The starting design was a 69-residue helical minibinder, modelled with its first and third helices lying against a helix-turn-helix transcriptional regulator from Herbaspirillum.

Target sequence: MPLRPAIAVDPRYRALDAEQEKMVLDYIEAHLQDNIMVATLAMMCQLSSSCFSRVFKASTGYTLCQWMLRQRLARARTLLADPRLSVVDVAVAVGFHDQSHFLRQFKRVAGMTVQEWRQRAAA

Starting binder: MRLFEFFLDNDEIPYEEAFNLLRSYGREAKRTGDKSLRNEVIDAYYVLAERYPTPERLKELRKFIKEFR

Computed backbone of the complex, before any changes:
Amino acid sequence: MPLRPAIAVDPRYRALDAEQEKMVLDYIEAHLQDNIMVATLAMMCQLSSSCFSRVFKASTGYTLCQWMLRQRLARARTLLADPRLSVVDVAVAVGFHDQSHFLRQFKRVAGMTVQEWRQRAAA
Amino acid sequence: MRLFEFFLDNDEIPYEEAFNLLRSYGREAKRTGDKSLRNEVIDAYYVLAERYPTPERLKELRKFIKEFR
Repeated sequence: MPLRPAIAVDPRYRALDAEQEKMVLDYIEAHLQDNIMVATLAMMCQLSSSCFSRVFKASTGYTLCQWMLRQRLARARTLLADPRLSVVDVAVAVGFHDQSHFLRQFKRVAGMTVQEWRQRAAA
Repeated sequence: MRLFEFFLDNDEIPYEEAFNLLRSYGREAKRTGDKSLRNEVIDAYYVLAERYPTPERLKELRKFIKEFR
């Protein structure tokens, strides 16, 4: 039985291998506050941008933008447990440039407002 | 499906098609005064600005959002 799932004629038809996935996801996590270029991630995997986008979605189940949004909001939920950080401080720290945009996305993904989250997470 | 979610879910849309959709929703938001639609246009703008970061495209997107707001 083959142990190398990456043996494919065209890499566009497979997911990232475990090393590529770890490298890409670690890079994203380390740079959540910045604008991450698809081209940068694609280059790290020696893929074109379009091929990277397909392979990333195959590996994670999400587009890059979906993944970024989810990770930023996950970090925001963690930071909101610290009562010393204002809501605007948290939004900026996780890469949002518009507080209203942050609040809308937080409620959409978390299912509750930032204020509700702080009250429950601080318990 | 909301415009913001459509762009999040569909990352292979060419820039010109995406920007045409953004402008079309922007015109409808202005015409109707619909605040929910206005917020969708703003949220979708942030998706496009991150996805299409070349200087020429960002200039178009930033001009659009400045005039839209």

Binder helix 1 ran past target T63, C65 and Q66, with F4 reaching target L69, Q105 and R108. Helix 3 faced a largely polar stretch of the target made up of R72, D98, H101 and R104. All structures and binding effects described here were computed, and none was measured. Each mutant was built on the best design so far, which I'll call the parent.

The first mutant, D11->Q/P53->I, changed two binder loop residues: D11 rested on target T63, and P53 on target M37. In terms of predicted binding, it was a large step backward from the parent. No reliable bound arrangement emerged. Replacing the proline may have loosened its loop, but the effects of the two substitutions could not be separated.

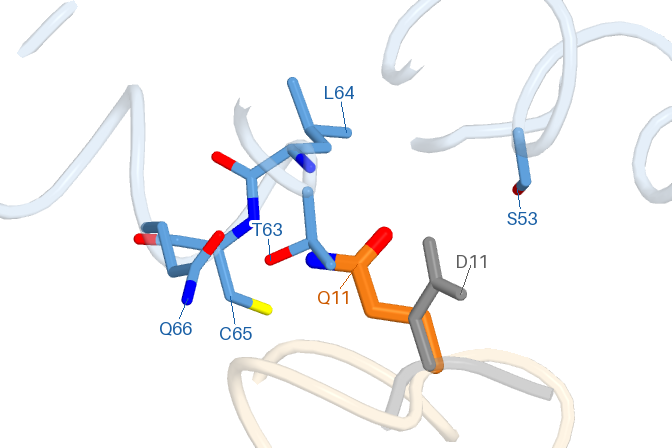
D11->Q overlaid on the parent's pose near target T63, C65 and Q66, with the old side chain gray, the new one orange and target residues blue. Each close-up shows one of several predicted models, with close polar atoms joined by dashes; the text counts only contacts that most of the models share.

R51->Y replaced a helix 3 arginine that only grazed target C65. It was predicted to weaken affinity. The tyrosine lay against C65 and hydrogen bonded to target T63, but binder F4 lost target L69, binder E5 lost its salt bridge to target R108, and binder D43 lost its hydrogen bond to target Q105. Accommodating the ring may have shifted the rest of the binder.

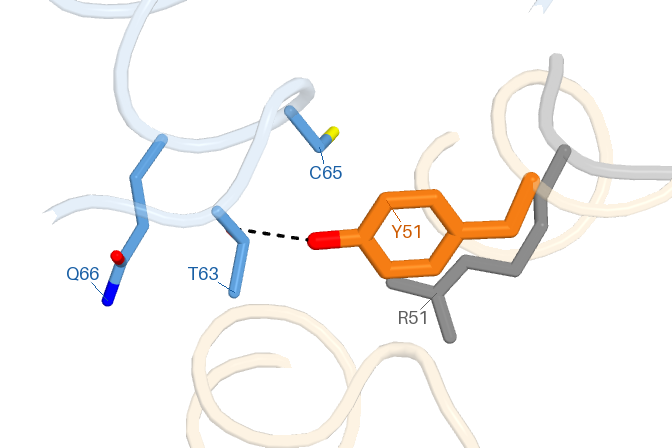
R51->Y beside target T63, C65 and Q66.

E50->D shortened the helix 3 glutamate that formed a salt bridge with target R72. The prediction was a large regression from the parent. Aspartate kept the bridge, while binder F4 and E5 lost target L69 and R108, respectively. Charge pairing alone was evidently not enough, and a side chain one carbon shorter probably fitted this site less comfortably.

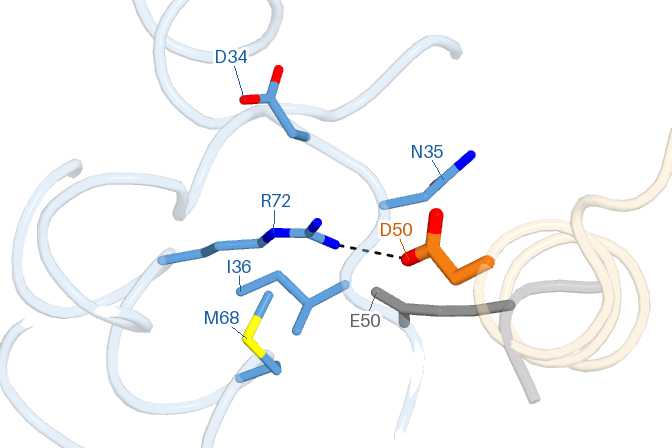
E50->D with target N35, I36, M68 and R72.

R51->V put a small, branched side chain where the binder's arginine had skimmed target C65. Judged against the parent, its modelled hold on the target was looser. Binder V51 and E50 both settled against C65, yet the same three contacts disappeared as with tyrosine. With two such different replacements paying the same price, my reading is that arginine allowed the binder to seat better overall.

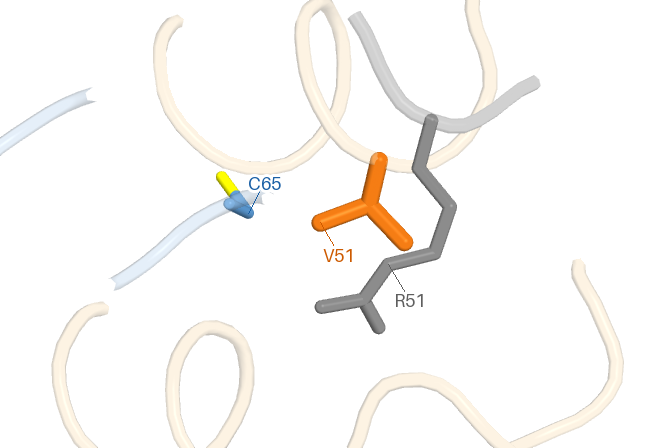
R51->V next to target C65.

N39->L/D43->R altered two helix 3 residues. N39 had hydrogen bonded to target R104, while D43 had made a salt bridge with that arginine and hydrogen bonds to target H101 and Q105. The calculation placed this mutant far below the parent. It had no dependable pose. A likely cause was putting a positive charge beside R104 while removing both its polar partners, though neither substitution could be blamed alone.

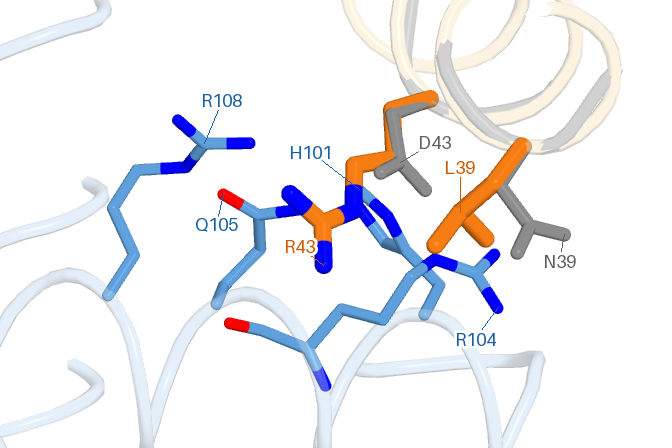
N39->L/D43->R overlaid on the parent's pose, with target H101, R104, Q105 and R108.

F4->N/D43->E swapped out the binder ring that touched target L69, Q105 and R108, and lengthened the acid that engaged target H101, R104 and Q105. For predicted binding, this was a major step back. The complex was too uncertain to read contacts from. Lost aromatic packing, a displaced carboxylate or both could have been responsible.

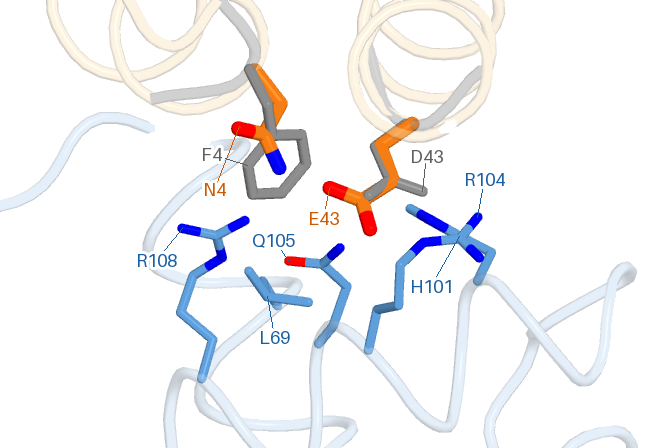
F4->N/D43->E superimposed on the parent's pose among target L69, H101, R104, Q105 and R108.

Y46->N replaced the helix 3 tyrosine that lay across target D98 and H101 and hydrogen bonded to D98. Computed affinity fell sharply, and the binder could not be placed with confidence. Asparagine can form hydrogen bonds too, but it presumably lacked the reach and broad, flat surface of the tyrosine.

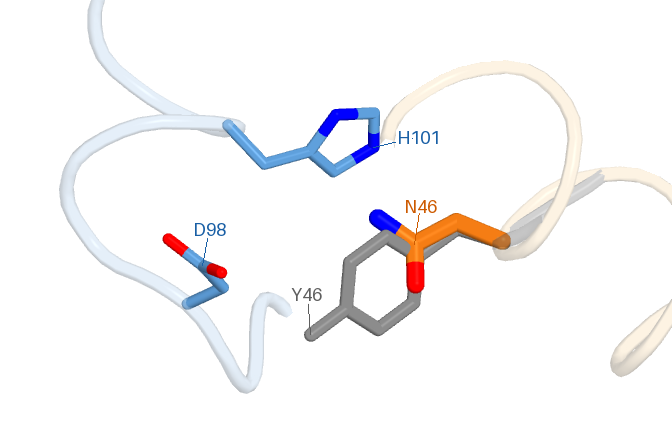
Y46->N laid onto the parent's pose by target D98 and H101.

D43->Y put an aromatic ring in place of the binder aspartate that linked target H101, R104 and Q105. This came out as a severe predicted regression, with no convincing bound pose. As a single substitution, it showed that position 43 mattered in its own right. Tyrosine gave up the charge that complemented R104 and was probably too bulky for the space.

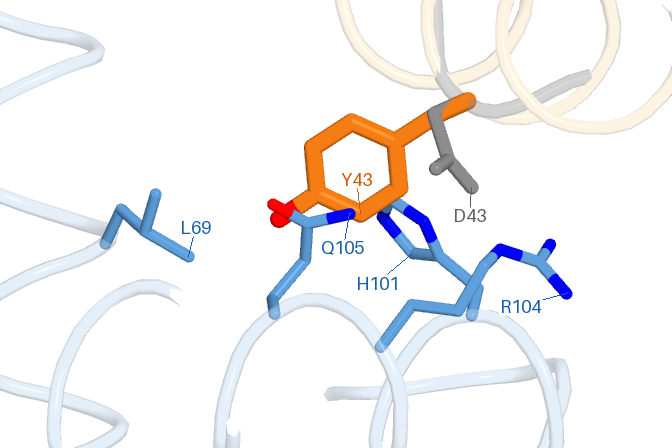
D43->Y overlaid on the parent's pose, with target L69, H101, R104 and Q105.

E50->T exchanged the binder's salt bridge partner for target R72 for a short, neutral residue. Its modelled grip was looser than the parent's, though the drop was smaller than with aspartate. Threonine only brushed target N35, C65 and R72. Binder R51 and P53 gained contact with target C65 and N35, respectively, and binder F4 lost target L69. Threonine seemed too short to replace the bridge with useful packing.

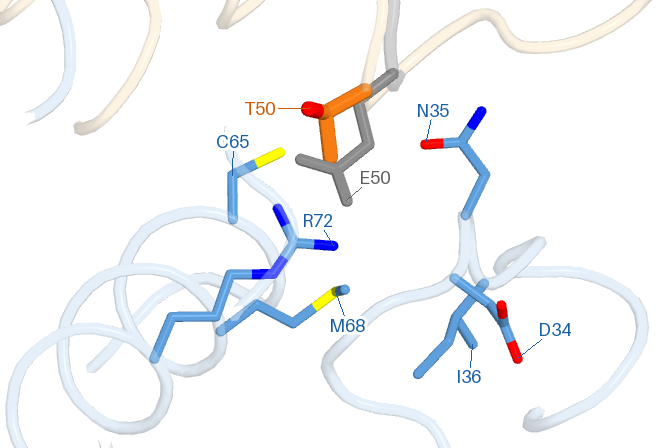
E50->T among target N35, C65, M68 and R72.

N20->R, still made on the starting design, changed a helix 2 residue with no lasting target contact. The prediction placed it above the parent, and it became the new parent. The arginine made no steady contact either, and the only interface change was that binder E12 stopped packing against target R54. The contacts did not explain this gain.

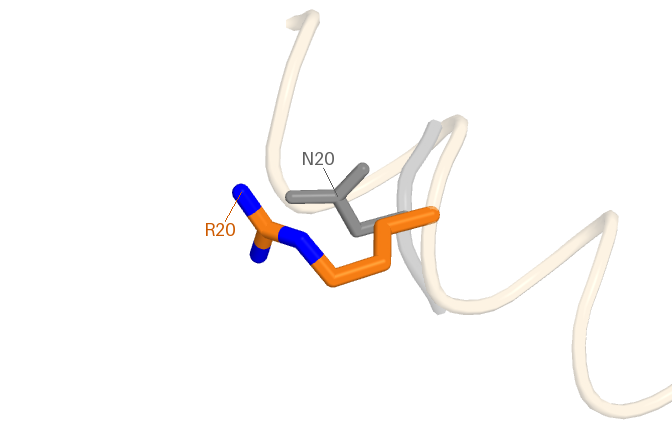
N20->R on the binder, with no target residue near enough to draw.

E50->K reversed the charge of the binder residue paired with target R72. In predicted binding, it was a long step backward from the new parent. No trustworthy pose was found. Lysine had plenty of length, but its positive tip would be expected to repel R72.

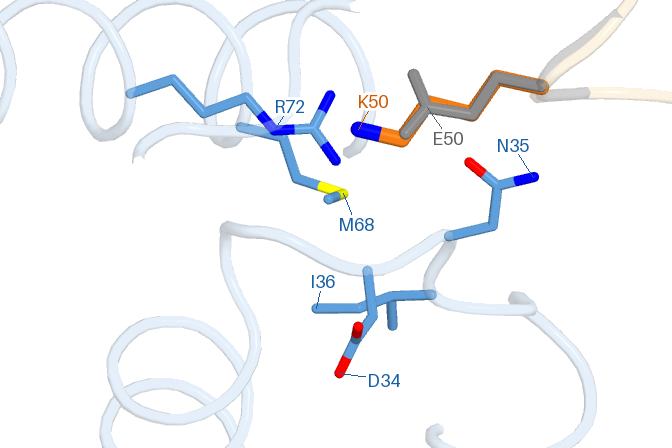
E50->K superimposed on the parent's pose near target N35, I36, M68 and R72.

D43->W brought the largest side chain to the binder position that bonded with target H101, R104 and Q105. It greatly weakened predicted affinity and left the binding arrangement unresolved. Like tyrosine, tryptophan probably crowded a site suited to a small acid. The double mutants carrying arginine or glutamate here were consistent with that reading, without proving it.

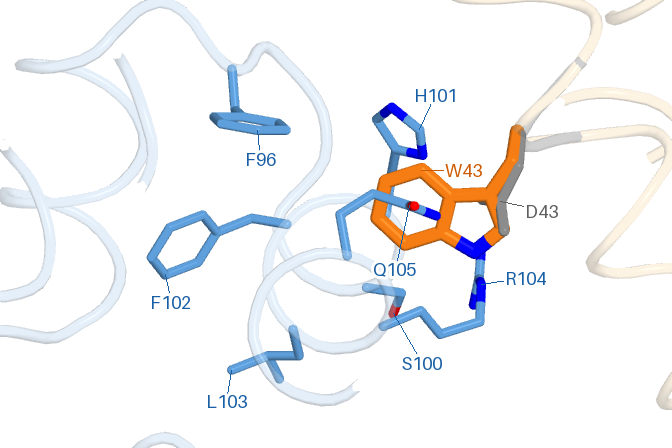
D43->W laid onto the parent's pose, with target residues including H101, R104 and Q105.

Y46->L put an aliphatic side chain in place of the binder ring that contacted target D98 and H101. The computed result was a steep regression, without a well-defined complex. Since neither polar asparagine nor nonpolar leucine could stand in, the site likely favored tyrosine's combination of a ring against H101 and a hydroxyl within reach of D98.

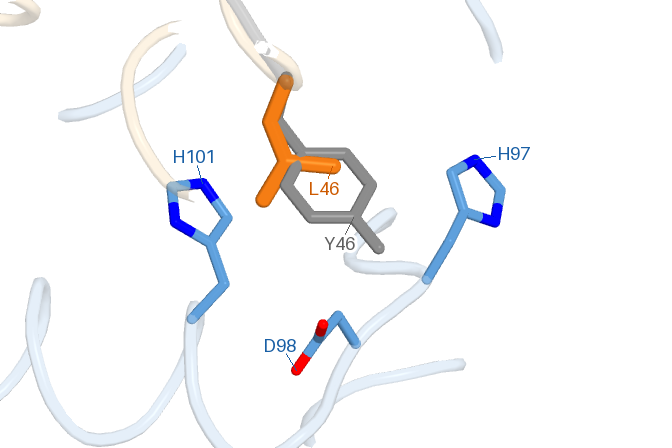
Y46->L overlaid on the parent's pose beside target H97, D98 and H101.

E50->M traded the binder glutamate that bridged to target R72 for an uncharged, flexible chain of similar length. Compared with the parent, its predicted hold was firmer, so it was carried forward along with N20->R. Methionine gave up the bridge and nestled against target C65 and M68. It probably reached a nonpolar patch that aspartate and threonine were too short to cover, without bringing lysine's positive charge near R72. Binder F4 lost target L69 here too, so that loss alone was unlikely to explain the earlier setbacks.

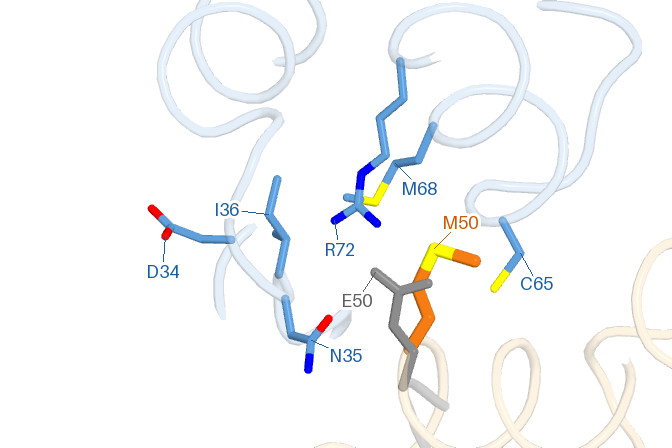
E50->M with target I36, C65, M68 and R72.

N39->D added a negative charge to the helix 3 residue that touched and hydrogen bonded to target R104. The calculation put it about level with the parent, so N39 stayed. Aspartate remained against R104, with a salt bridge replacing the hydrogen bond. Because binder D43 already paired with that arginine, a second acid may have added little.

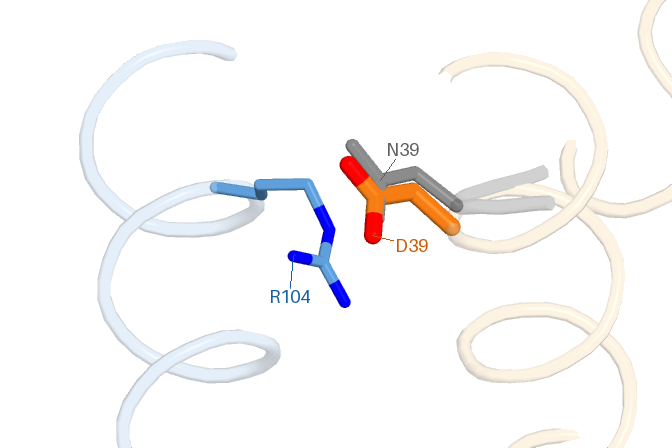
N39->D facing target R104.

D9->R/E40->D combined substitutions in binder helices 1 and 3. D9 had a hydrogen bond to target Q66 and a backbone hydrogen bond with target K57, whereas E40 had no persistent target contact. In terms of predicted binding, the pair improved on the parent and was kept. R9 retained the K57 bond and lost the one to Q66, and D40 made no steady contact. No new contact accounted for the gain, and neither substitution could be credited alone.

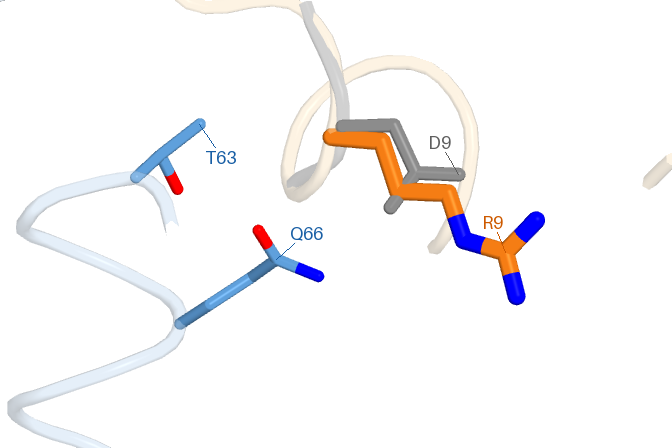
D9->R near target T63 and Q66.

That made D9->R/N20->R/E40->D/E50->M the best design overall, predicted to bind far better than the start and with a confidently modelled interface.

Final binder: MRLFEFFLRNDEIPYEEAFRLLRSYGREAKRTGDKSLRNDVIDAYYVLAMRYPTPERLKELRKFIKEFR

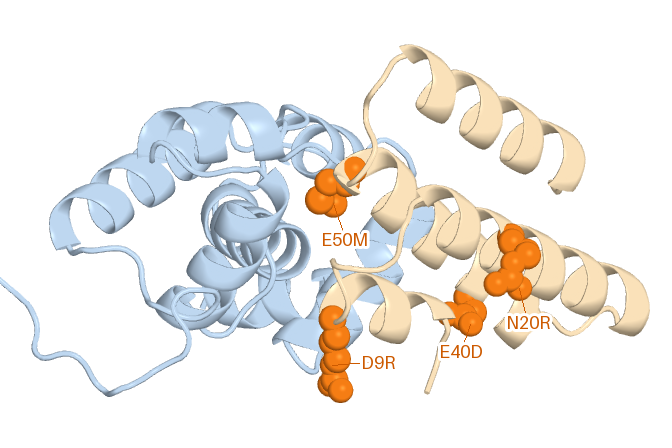
The whole final complex, with the target pale blue, the binder pale orange and the side chains that differ from the start as orange spheres.

For anyone designing against this target, the predictions favored a helix 3 with three kinds of side chain: a small acid at 43 for target H101, R104 and Q105, a tyrosine at 46 for target D98 and H101, and a long, uncharged methionine at 50 for target C65 and M68. Binder position 39 served target R104 about equally as asparagine or aspartate, and arginine was the best residue tried at 51.

Around that core, the best model kept binder F4 against target Q105 and R108, binder L8 along target T63, C65 and Q66, and salt bridges from binder E5 and R69 to target R108 and D98, respectively, although none of these binder residues was varied alone. The predictions also favored binder R20 and the R9/D40 pair, for reasons the contacts did not reveal.

On the binder, they disfavored bulky aromatics at 43, smaller substitutes at 46, short or positive side chains at 50, and tyrosine or valine at 51, as well as the paired substitutions tried at 11 and 53, 39 and 43, and 4 and 43. Above all, they favored side chains whose size and shape suited the site, since keeping or adding a salt bridge did not by itself improve predicted binding.